# An antibody Fv against a Vibrio maltodextrin glucosidase

The binder covered a patch of strands and loops on a Vibrio maltodextrin glucosidase, represented here by what may be a single domain of the enzyme. In the starting complex, VH lay mainly against an acidic loop and VL along the adjoining strands, with both chains meeting over exposed phenylalanines. All structures, and all verdicts on whether binding rose, fell or held, came from computation rather than measurement.

Target sequence: MPFLFHPQSEDGLSFDGTHLTVTLHIEPIQDISKVVLRHEPDNEQFFVEMSQLEDKGRLQTWQARFPINQDRDVTHYVFKVQTTTAQYWLDARGVTNRIPPKEYHFKFNAEHRPADWVQSQVFYQSS

Starting design: VH: EVQLVESGGSVVQPGRALRLSCAASGITFSDYSMYWVRQAPGKGLEWLGYIKKRSGKAYYADSVKGRFTISRDNSKNTLYLQMNSLRIEDTAVYYCAKKYRYSEDYDYGEEVWGQGTTVTVSS VL: QSVLTQPRSVSGSPGQSVTISCTGTSSFTLDYHLISWYQQHPGKAPKFMIYDNDSRASGVPDRFSGSKSGNTASLIISGLQAEDEADYYCSSFPRPYVLVFGGGTQLTVL

Structure prediction before any mutation:
Amino acid sequence: MPFLFHPQSEDGLSFDGTHLTVTLHIEPIQDISKVVLRHEPDNEQFFVEMSQLEDKGRLQTWQARFPINQDRDVTHYVFKVQTTTAQYWLDARGVTNRIPPKEYHFKFNAEHRPADWVQSQVFYQSS
Amino acid sequence: EVQLVESGGSVVQPGRALRLSCAASGITFSDYSMYWVRQAPGKGLEWLGYIKKRSGKAYYADSVKGRFTISRDNSKNTLYLQMNSLRIEDTAVYYCAKKYRYSEDYDYGEEVWGQGTTVTVSS
Amino acid sequence: QSVLTQPRSVSGSPGQSVTISCTGTSSFTLDYHLISWYQQHPGKAPKFMIYDNDSRASGVPDRFSGSKSGNTASLIISGLQAEDEADYYCSSFPRPYVLVFGGGTQLTVL
Repeated sequence: MPFLFHPQSEDGLSFDGTHLTVTLHIEPIQDISKVVLRHEPDNEQFFVEMSQLEDKGRLQTWQARFPINQDRDVTHYVFKVQTTTAQYWLDARGVTNRIPPKEYHFKFNAEHRPADWVQSQVFYQSS
Repeated sequence: EVQLVESGGSVVQPGRALRLSCAASGITFSDYSMYWVRQAPGKGLEWLGYIKKRSGKAYYADSVKGRFTISRDNSKNTLYLQMNSLRIEDTAVYYCAKKYRYSEDYDYGEEVWGQGTTVTVSS
Repeated sequence: QSVLTQPRSVSGSPGQSVTISCTGTSSFTLDYHLISWYQQHPGKAPKFMIYDNDSRASGVPDRFSGSKSGNTASLIISGLQAEDEADYYCSSFPRPYVLVFGGGTQLTVL
């Protein structure tokens, strides 16, 4: 199983009021053909493609920025790394080769984020 | 053999209402989200709205919001499009389509469309 | 005008390859979007051909392929056959529950 890591701190998960930005770190593995985020606002399946950032770290950094539904629903999400020979998923438990059950998905809730006021304070005070 | 069959298309005058139906077979209908899409004569495809599986919450294109209502009856395996205040520019073939759902063991895309039903709005 | 731009028409000869493009705008770029492709013969419903940029739907011949690079997605048809003469549409979900189609491309096989 390759090492896949999603920081759920501000370094790996941020929300600007309309768009969620998520980050995935991947150990260098050969023949990655596609990296996607599957997100499920209210049991619906939607996908976004992740893009590899230019960096010089030991891990590859992949990122996506996408709008989320503001219907007060919790956004569930997982990551899929597709190679030429295999697919790998990352959920809140870790890496698996099977599609993750929703109960183990990562969760984001814009309405109840403890960091929303902190993020706003940093924005107003960082100048 | 998933099948979607639209019906209810007819010739109507501007300002009238019309209800289209989309009958589904070969699936557990309540498990699937659905779209409505239309195509005016000689024109491209236009998405009209999306209805979520189970709950039946719907989302609409700006061009029809407020005039069209999408609903579903899961006990009858039927999707509906209620069209009010019809305009000449609503003349089109109307399609329903089923969004795919992933299986537990693999993902794949399978999206099924109906054959369409024709609505003509003319005076 | 759709946020997905396709050429109005393309043509090719039997056995050749053709490419149908689908380009985003400056305000709607394809960087994080997965593109689907549909084929539509005259008088028929659209048929789902390609999803997730490059994955073939069930029953689609392997001479149909998709790719995305930069702000442009492409449908590539190799070994062009007469029955490939049809209209082709790209599509994407710019956000959950909202679907958009490109304007469509008429493919003529000469």

Numbering runs sequentially along each chain, not by an antibody scheme. Binder residues are marked VH or VL, and unmarked residues belong to the target. Each variant was built on the running best and compared with it.

## The acidic loop and its neighbouring strands

The first variant combined VH Y50→Q and VL D31→K. The tyrosine had hydrogen-bonded to target E44 and rested against E44 and F46, while the aspartate had made a backbone hydrogen bond with S51. Predicted binding worsened greatly. VH Q50 kept no stable contact, VL K31 lay against S51, and the pose shifted, costing VH K53 and VH K99 their hydrogen bonds along N43–Q45. Losing a ring that served both E44 and F46 was a plausible cause, although this variant could not separate the two substitutions.

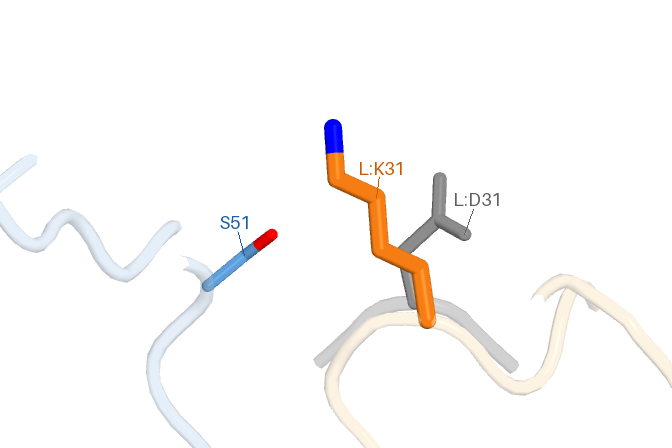
VL D31→K beside target S51, with the old side chain in gray, the new one in orange and target residues in blue. Only one of the repeated predictions is pictured each time, with dashes for its possible hydrogen bonds; only those that persist from model to model count as bonds in the text.

VH S33→F replaced a CDR-H1 serine that hydrogen-bonded to E44. The model indicated that this binder may well bind far less avidly, and no reliable placement on the target emerged. Phenylalanine has no hydroxyl to offer a carboxylate, and its bulk probably crowded a space suited to a small residue.

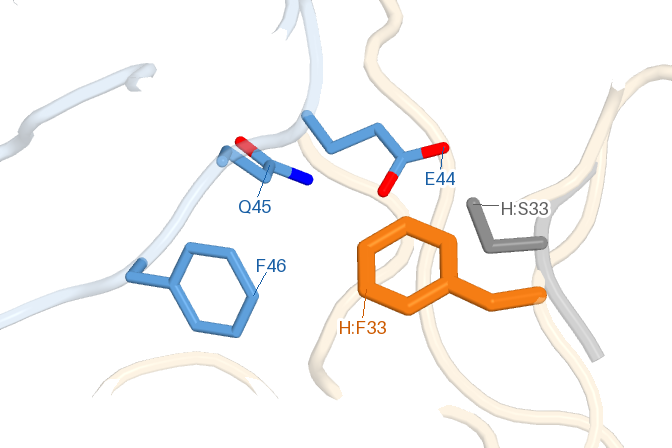
VH S33→F with target E44, Q45 and F46.

VH Y102→H altered a CDR-H3 residue whose backbone bonded to Q45 and whose ring lay on F47. The computed call was no difference. Histidine preserved both interactions, although the pose moved and some packing against E44 and V36 was lost elsewhere. A backbone bond does not need a particular side chain, and the smaller ring apparently sufficed for F47.

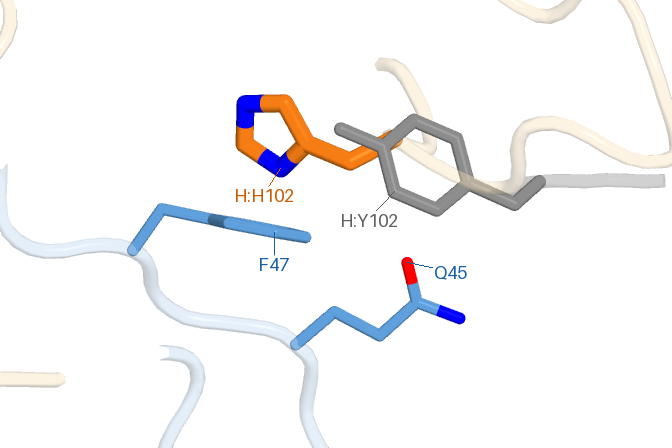
VH Y102→H with target Q45 and F47, the old binder laid onto the new pose.

VL Y97→L removed a CDR-L3 tyrosine that hydrogen-bonded to the backbone of P41 and touched E44 and F46. This variant was expected to bind more weakly than the running best. Leucine retained only the F46 contact, and VH Y50 lost its own contact with that ring. A purely aliphatic side chain may have been a poor match for a site bordering the acidic loop.

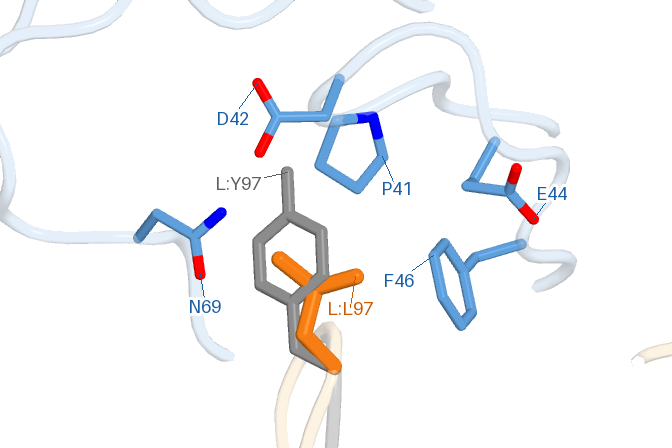
VL Y97→L with target P41, D42, E44, F46 and N69.

## The rim of the interface and the light-chain loops

VH K57→R, VH Y100→W and VH S103→Y were introduced together. The lysine had formed a salt bridge with D71, the tyrosine had no lasting contact, and the serine grazed I99. Our model suggested that the combination hindered recognition. Arginine kept the bridge, tryptophan found no partner, and the new tyrosine only brushed Q45 and I99. Meanwhile, CDR-H2 lost contacts with E44 and F46. The added bulk may have disturbed the neighbouring loop, but no single substitution could be blamed.

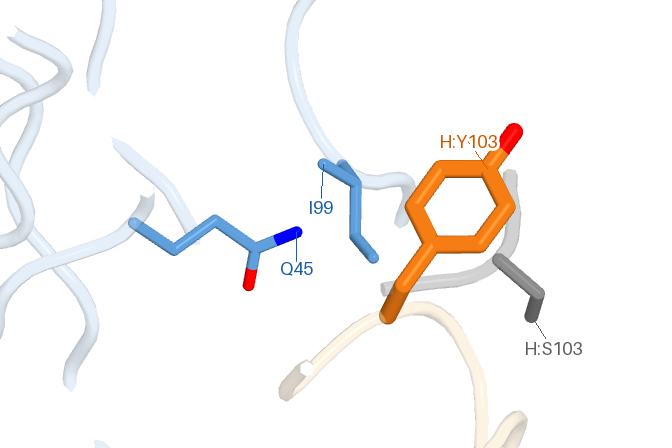
VH S103→Y with target Q45 and I99.

VL D54→W replaced a CDR-L2 aspartate that was salt-bridged to K34. Modelled binding worsened. Tryptophan lay against the lysine and VL D52 took over the bridge, but contacts with E44, F46 and S51 were lost elsewhere. The target lysine seemed better served by a carboxylate at this position than by a large neutral ring.

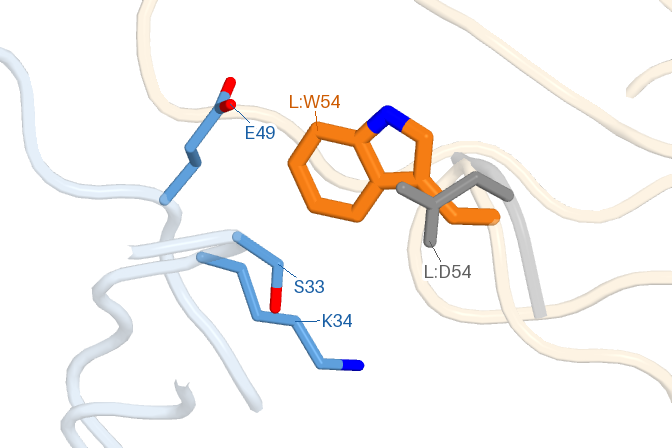
VL D54→W with target S33, K34 and E49.

VL R95→N shortened a CDR-L3 side chain that rested on P67. By the prediction, the binder may well bind just as before. Asparagine scarcely reached the proline, which suggested that this peripheral contact contributed little.

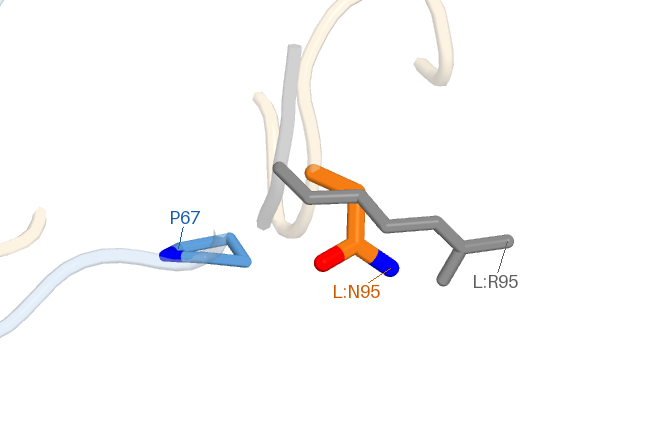
VL R95→N with target P67.

Another variant joined VH K57→R, VH Y59→S and VL Y97→I. The original residues had, respectively, bridged to D71, skimmed N69 and D71, and engaged P41, E44 and F46. The computed call was worse. Arginine switched its bridge to D42, serine made no stable contact, and isoleucine only grazed E44. New polar contacts from VH K52 and VH K99 evidently did not compensate. The result resembled that for leucine at VL 97, though the accompanying substitutions left the cause open.

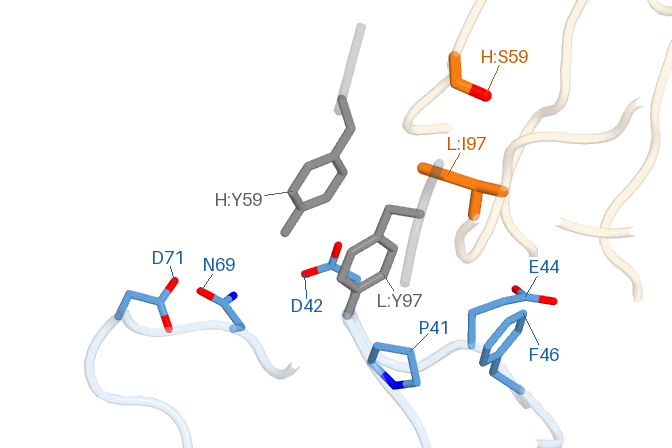
VL Y97→I and VH Y59→S with target P41, D42, E44, F46, N69 and D71.

VL D31→K was then made alone, at the CDR-L1 position whose backbone bonded to S51. It was predicted to bind more strongly and became the running best. Lysine packed against S51 in place of the hydrogen bond, and neighbouring VL Y32 gained a contact with the same serine. Reversing the charge near acidic E49 may also have helped, although the lysine formed no salt bridge. In hindsight, the first variant's large loss probably depended on VH Y50→Q.

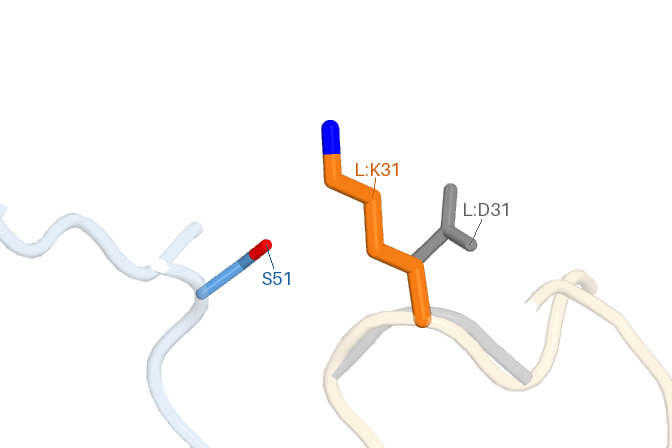
VL D31→K with target S51.

VH Y59→W, made with VL K31 now in place, enlarged a ring that only skimmed N69 and D71. Our model suggested that recognition was unaffected. Tryptophan made no lasting contact, so the position appeared to lie outside the working interface.

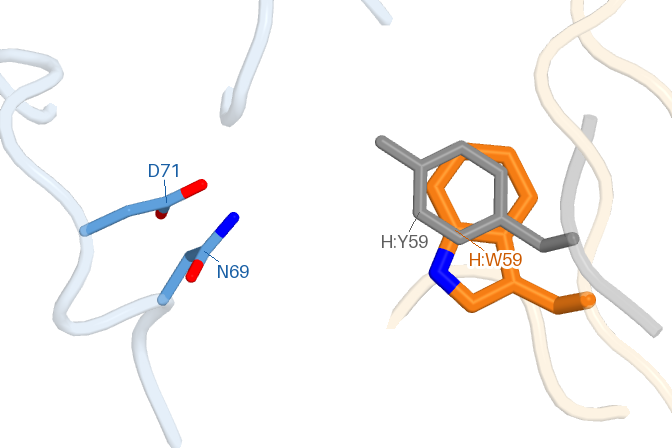
VH Y59→W with target N69 and D71.

## The strand face and CDR-H3

VL Y32→V and VL L34→Y changed the part of CDR-L1 that lay along the strands. The tyrosine had paired backbone to backbone with E49 and covered S51, A64 and R65, while the leucine touched F47, V48 and E49. Predicted binding fell sharply, and the complex could not be modelled with confidence. Valine may have been too short to cover the same surface, or the new tyrosine's hydroxyl may have suited the largely nonpolar patch poorly. Neither was tested alone.

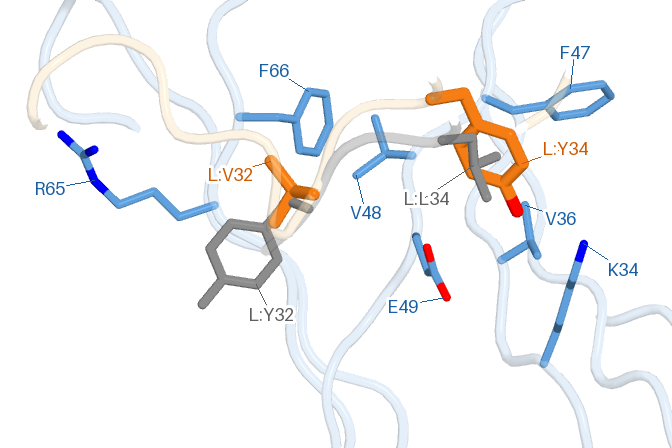
VL Y32→V and VL L34→Y with target K34, V36, F47, V48, E49, R65 and F66.

VH E104→Y was paired with VL N53→T. The glutamate had been at the limit of contact with I99, and the asparagine had hydrogen-bonded to E49. This binder was expected to bind less avidly. Tyrosine gained nothing at I99, while the shorter threonine hardly reached E49. The missing hydrogen bond was the more visible explanation, though it was not isolated.

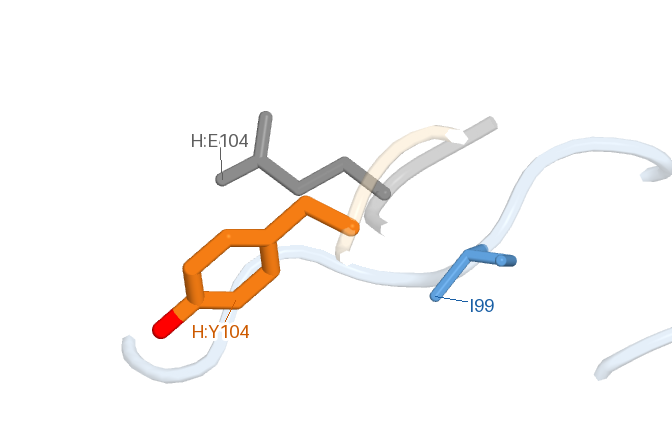
VH E104→Y with target I99.

VH S33→Y and VH K99→G replaced residues that hydrogen-bonded to E44 and the Q45 backbone, respectively. The computed call was worse. Tyrosine only brushed E44 and glycine made no stable contact. The bridge from VH K52 to D42 and the bond from VH Y102 to Q45 also disappeared. Both substitutions removed a hydrogen bond to the acidic loop, so either could have contributed.

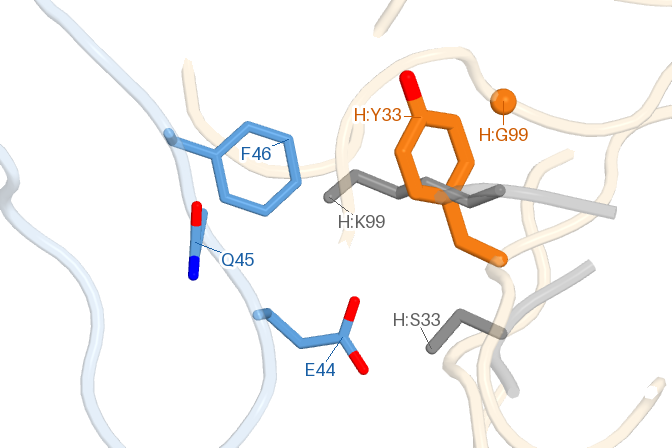
VH K99→G and VH S33→Y with target E44, Q45 and F46.

VH K99→R came with VH Y100→A. The lysine had bonded to the Q45 backbone, and the tyrosine had no persistent partner. The variant was predicted to bind more strongly, and both substitutions were carried forward. Arginine kept the Q45 bond while adding a salt bridge to E44 and packing against F46. VH Y102 lost its bond to Q45, but new hydrogen bonds linked VH K52 to D42, VH K53 to Q45 and VH S103 to R38. The broad guanidinium group, able to serve several partners at once, was a likely contributor, although alanine may also have helped the loop settle.

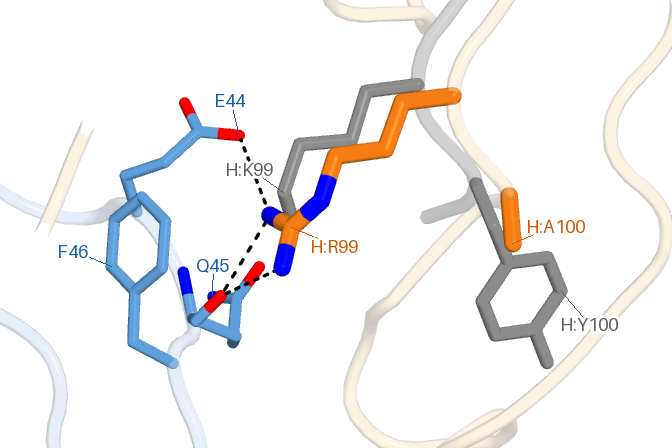
VH K99→R and VH Y100→A with target E44, Q45 and F46.

## The surface around F46 and F47

VL Y97→N replaced the tyrosine that, in this running best, bonded to the P41 backbone and touched P41, E44 and F46. Our model suggested no effect on recognition. Asparagine kept only the F46 contact, while VH K52 moved its salt bridge from D42 to E44. Leucine had been left with the same contact and fared worse, so the contacts did not explain the difference. Asparagine's polarity, or the substitutions accepted in between, may have mattered.

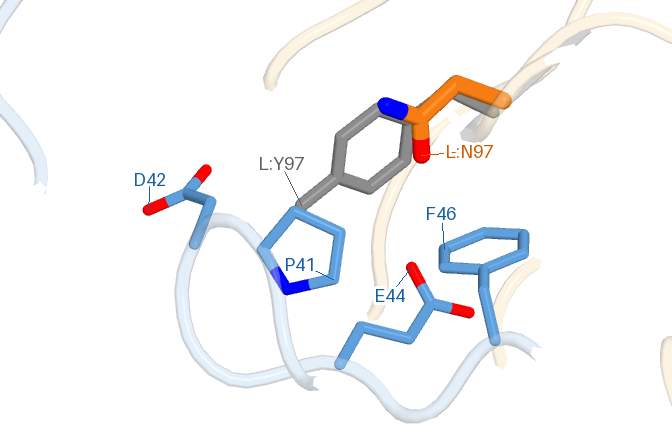
VL Y97→N with target P41, D42, E44 and F46.

VH R99→N and VL L34→H altered the arginine engaging E44, Q45 and F46 and the leucine lying on V36, F47 and E49. Binding was predicted to worsen greatly, and no dependable pose was found. Asparagine lacks arginine's charge and reach, and histidine is more polar than leucine, so both chains may have lost their hold together.

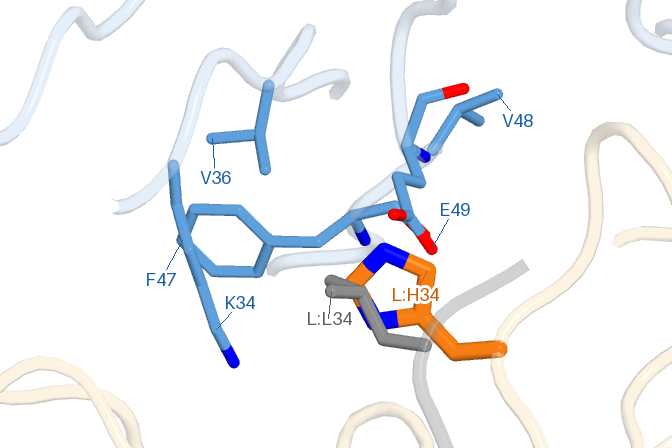
VL L34→H with target K34, V36, F47, V48 and E49.

VH D105→I, VL L34→F and VL Y97→W were combined. The aspartate had grazed I99, the leucine lay on V36, F47 and E49, and the tyrosine engaged P41, E44 and F46. The model indicated that this binder may well bind more avidly, and all three were kept. Isoleucine remained marginal, but phenylalanine extended the leucine's coverage to K34 and V48. Tryptophan lay across P41, D42 and F46 and hydrogen-bonded to E44. CDR-L2 gained contacts with K34, while VH lost some with R38, F46 and F47. The larger rings plausibly filled their sites better, but their separate contributions were unknown.

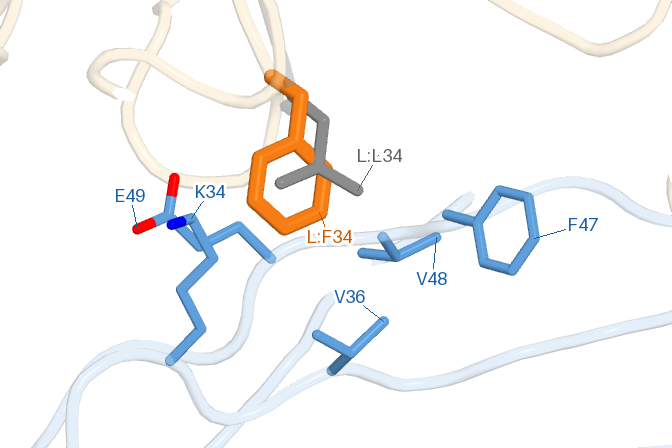
VL L34→F with target K34, V36, F47, V48 and E49.

## What the target asks of a binder

That variant was the best overall, with a confidently modelled interface and far better predicted binding than the start. It carried VH K99→R, Y100→A and D105→I, together with VL D31→K, L34→F and Y97→W.

Final design: VH: EVQLVESGGSVVQPGRALRLSCAASGITFSDYSMYWVRQAPGKGLEWLGYIKKRSGKAYYADSVKGRFTISRDNSKNTLYLQMNSLRIEDTAVYYCAKRARYSEIYDYGEEVWGQGTTVTVSS VL: QSVLTQPRSVSGSPGQSVTISCTGTSSFTLKYHFISWYQQHPGKAPKFMIYDNDSRASGVPDRFSGSKSGNTASLIISGLQAEDEADYYCSSFPRPWVLVFGGGTQLTVL

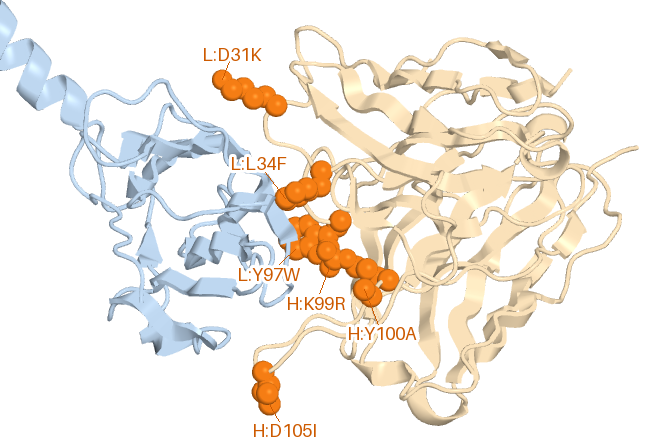
The whole final complex, with the target in pale blue, the binder in pale orange and side chains that differ from the start as orange spheres.

The predictions favored surrounding target D42, E44 and Q45 with hydrogen-bond donors and positive charge: a small serine at VH 33, tyrosine at VH 50, lysines in CDR-H2 and arginine at VH 99. Beside F46, VL 97 did best with a side chain capable of hydrogen bonding. Tryptophan featured in the best design, and asparagine was tolerated.

Along the strands, the predictions favored lysine at VL 31, retention of tyrosine at VL 32, and a nonpolar leucine or phenylalanine at VL 34 over V36 and F47. They also supported keeping VL N53 opposite E49 and VL D54 opposite K34. VH 59, VH 102 and VL 95 each tolerated the replacement tried.

The modelled results argued against bulky rings at VH 33 or VL 54 and against aliphatic side chains at VL 97. With less certainty, since these came only in combinations, they also disfavored short residues at VH 99, glutamine at VH 50 and polar rings at VL 34.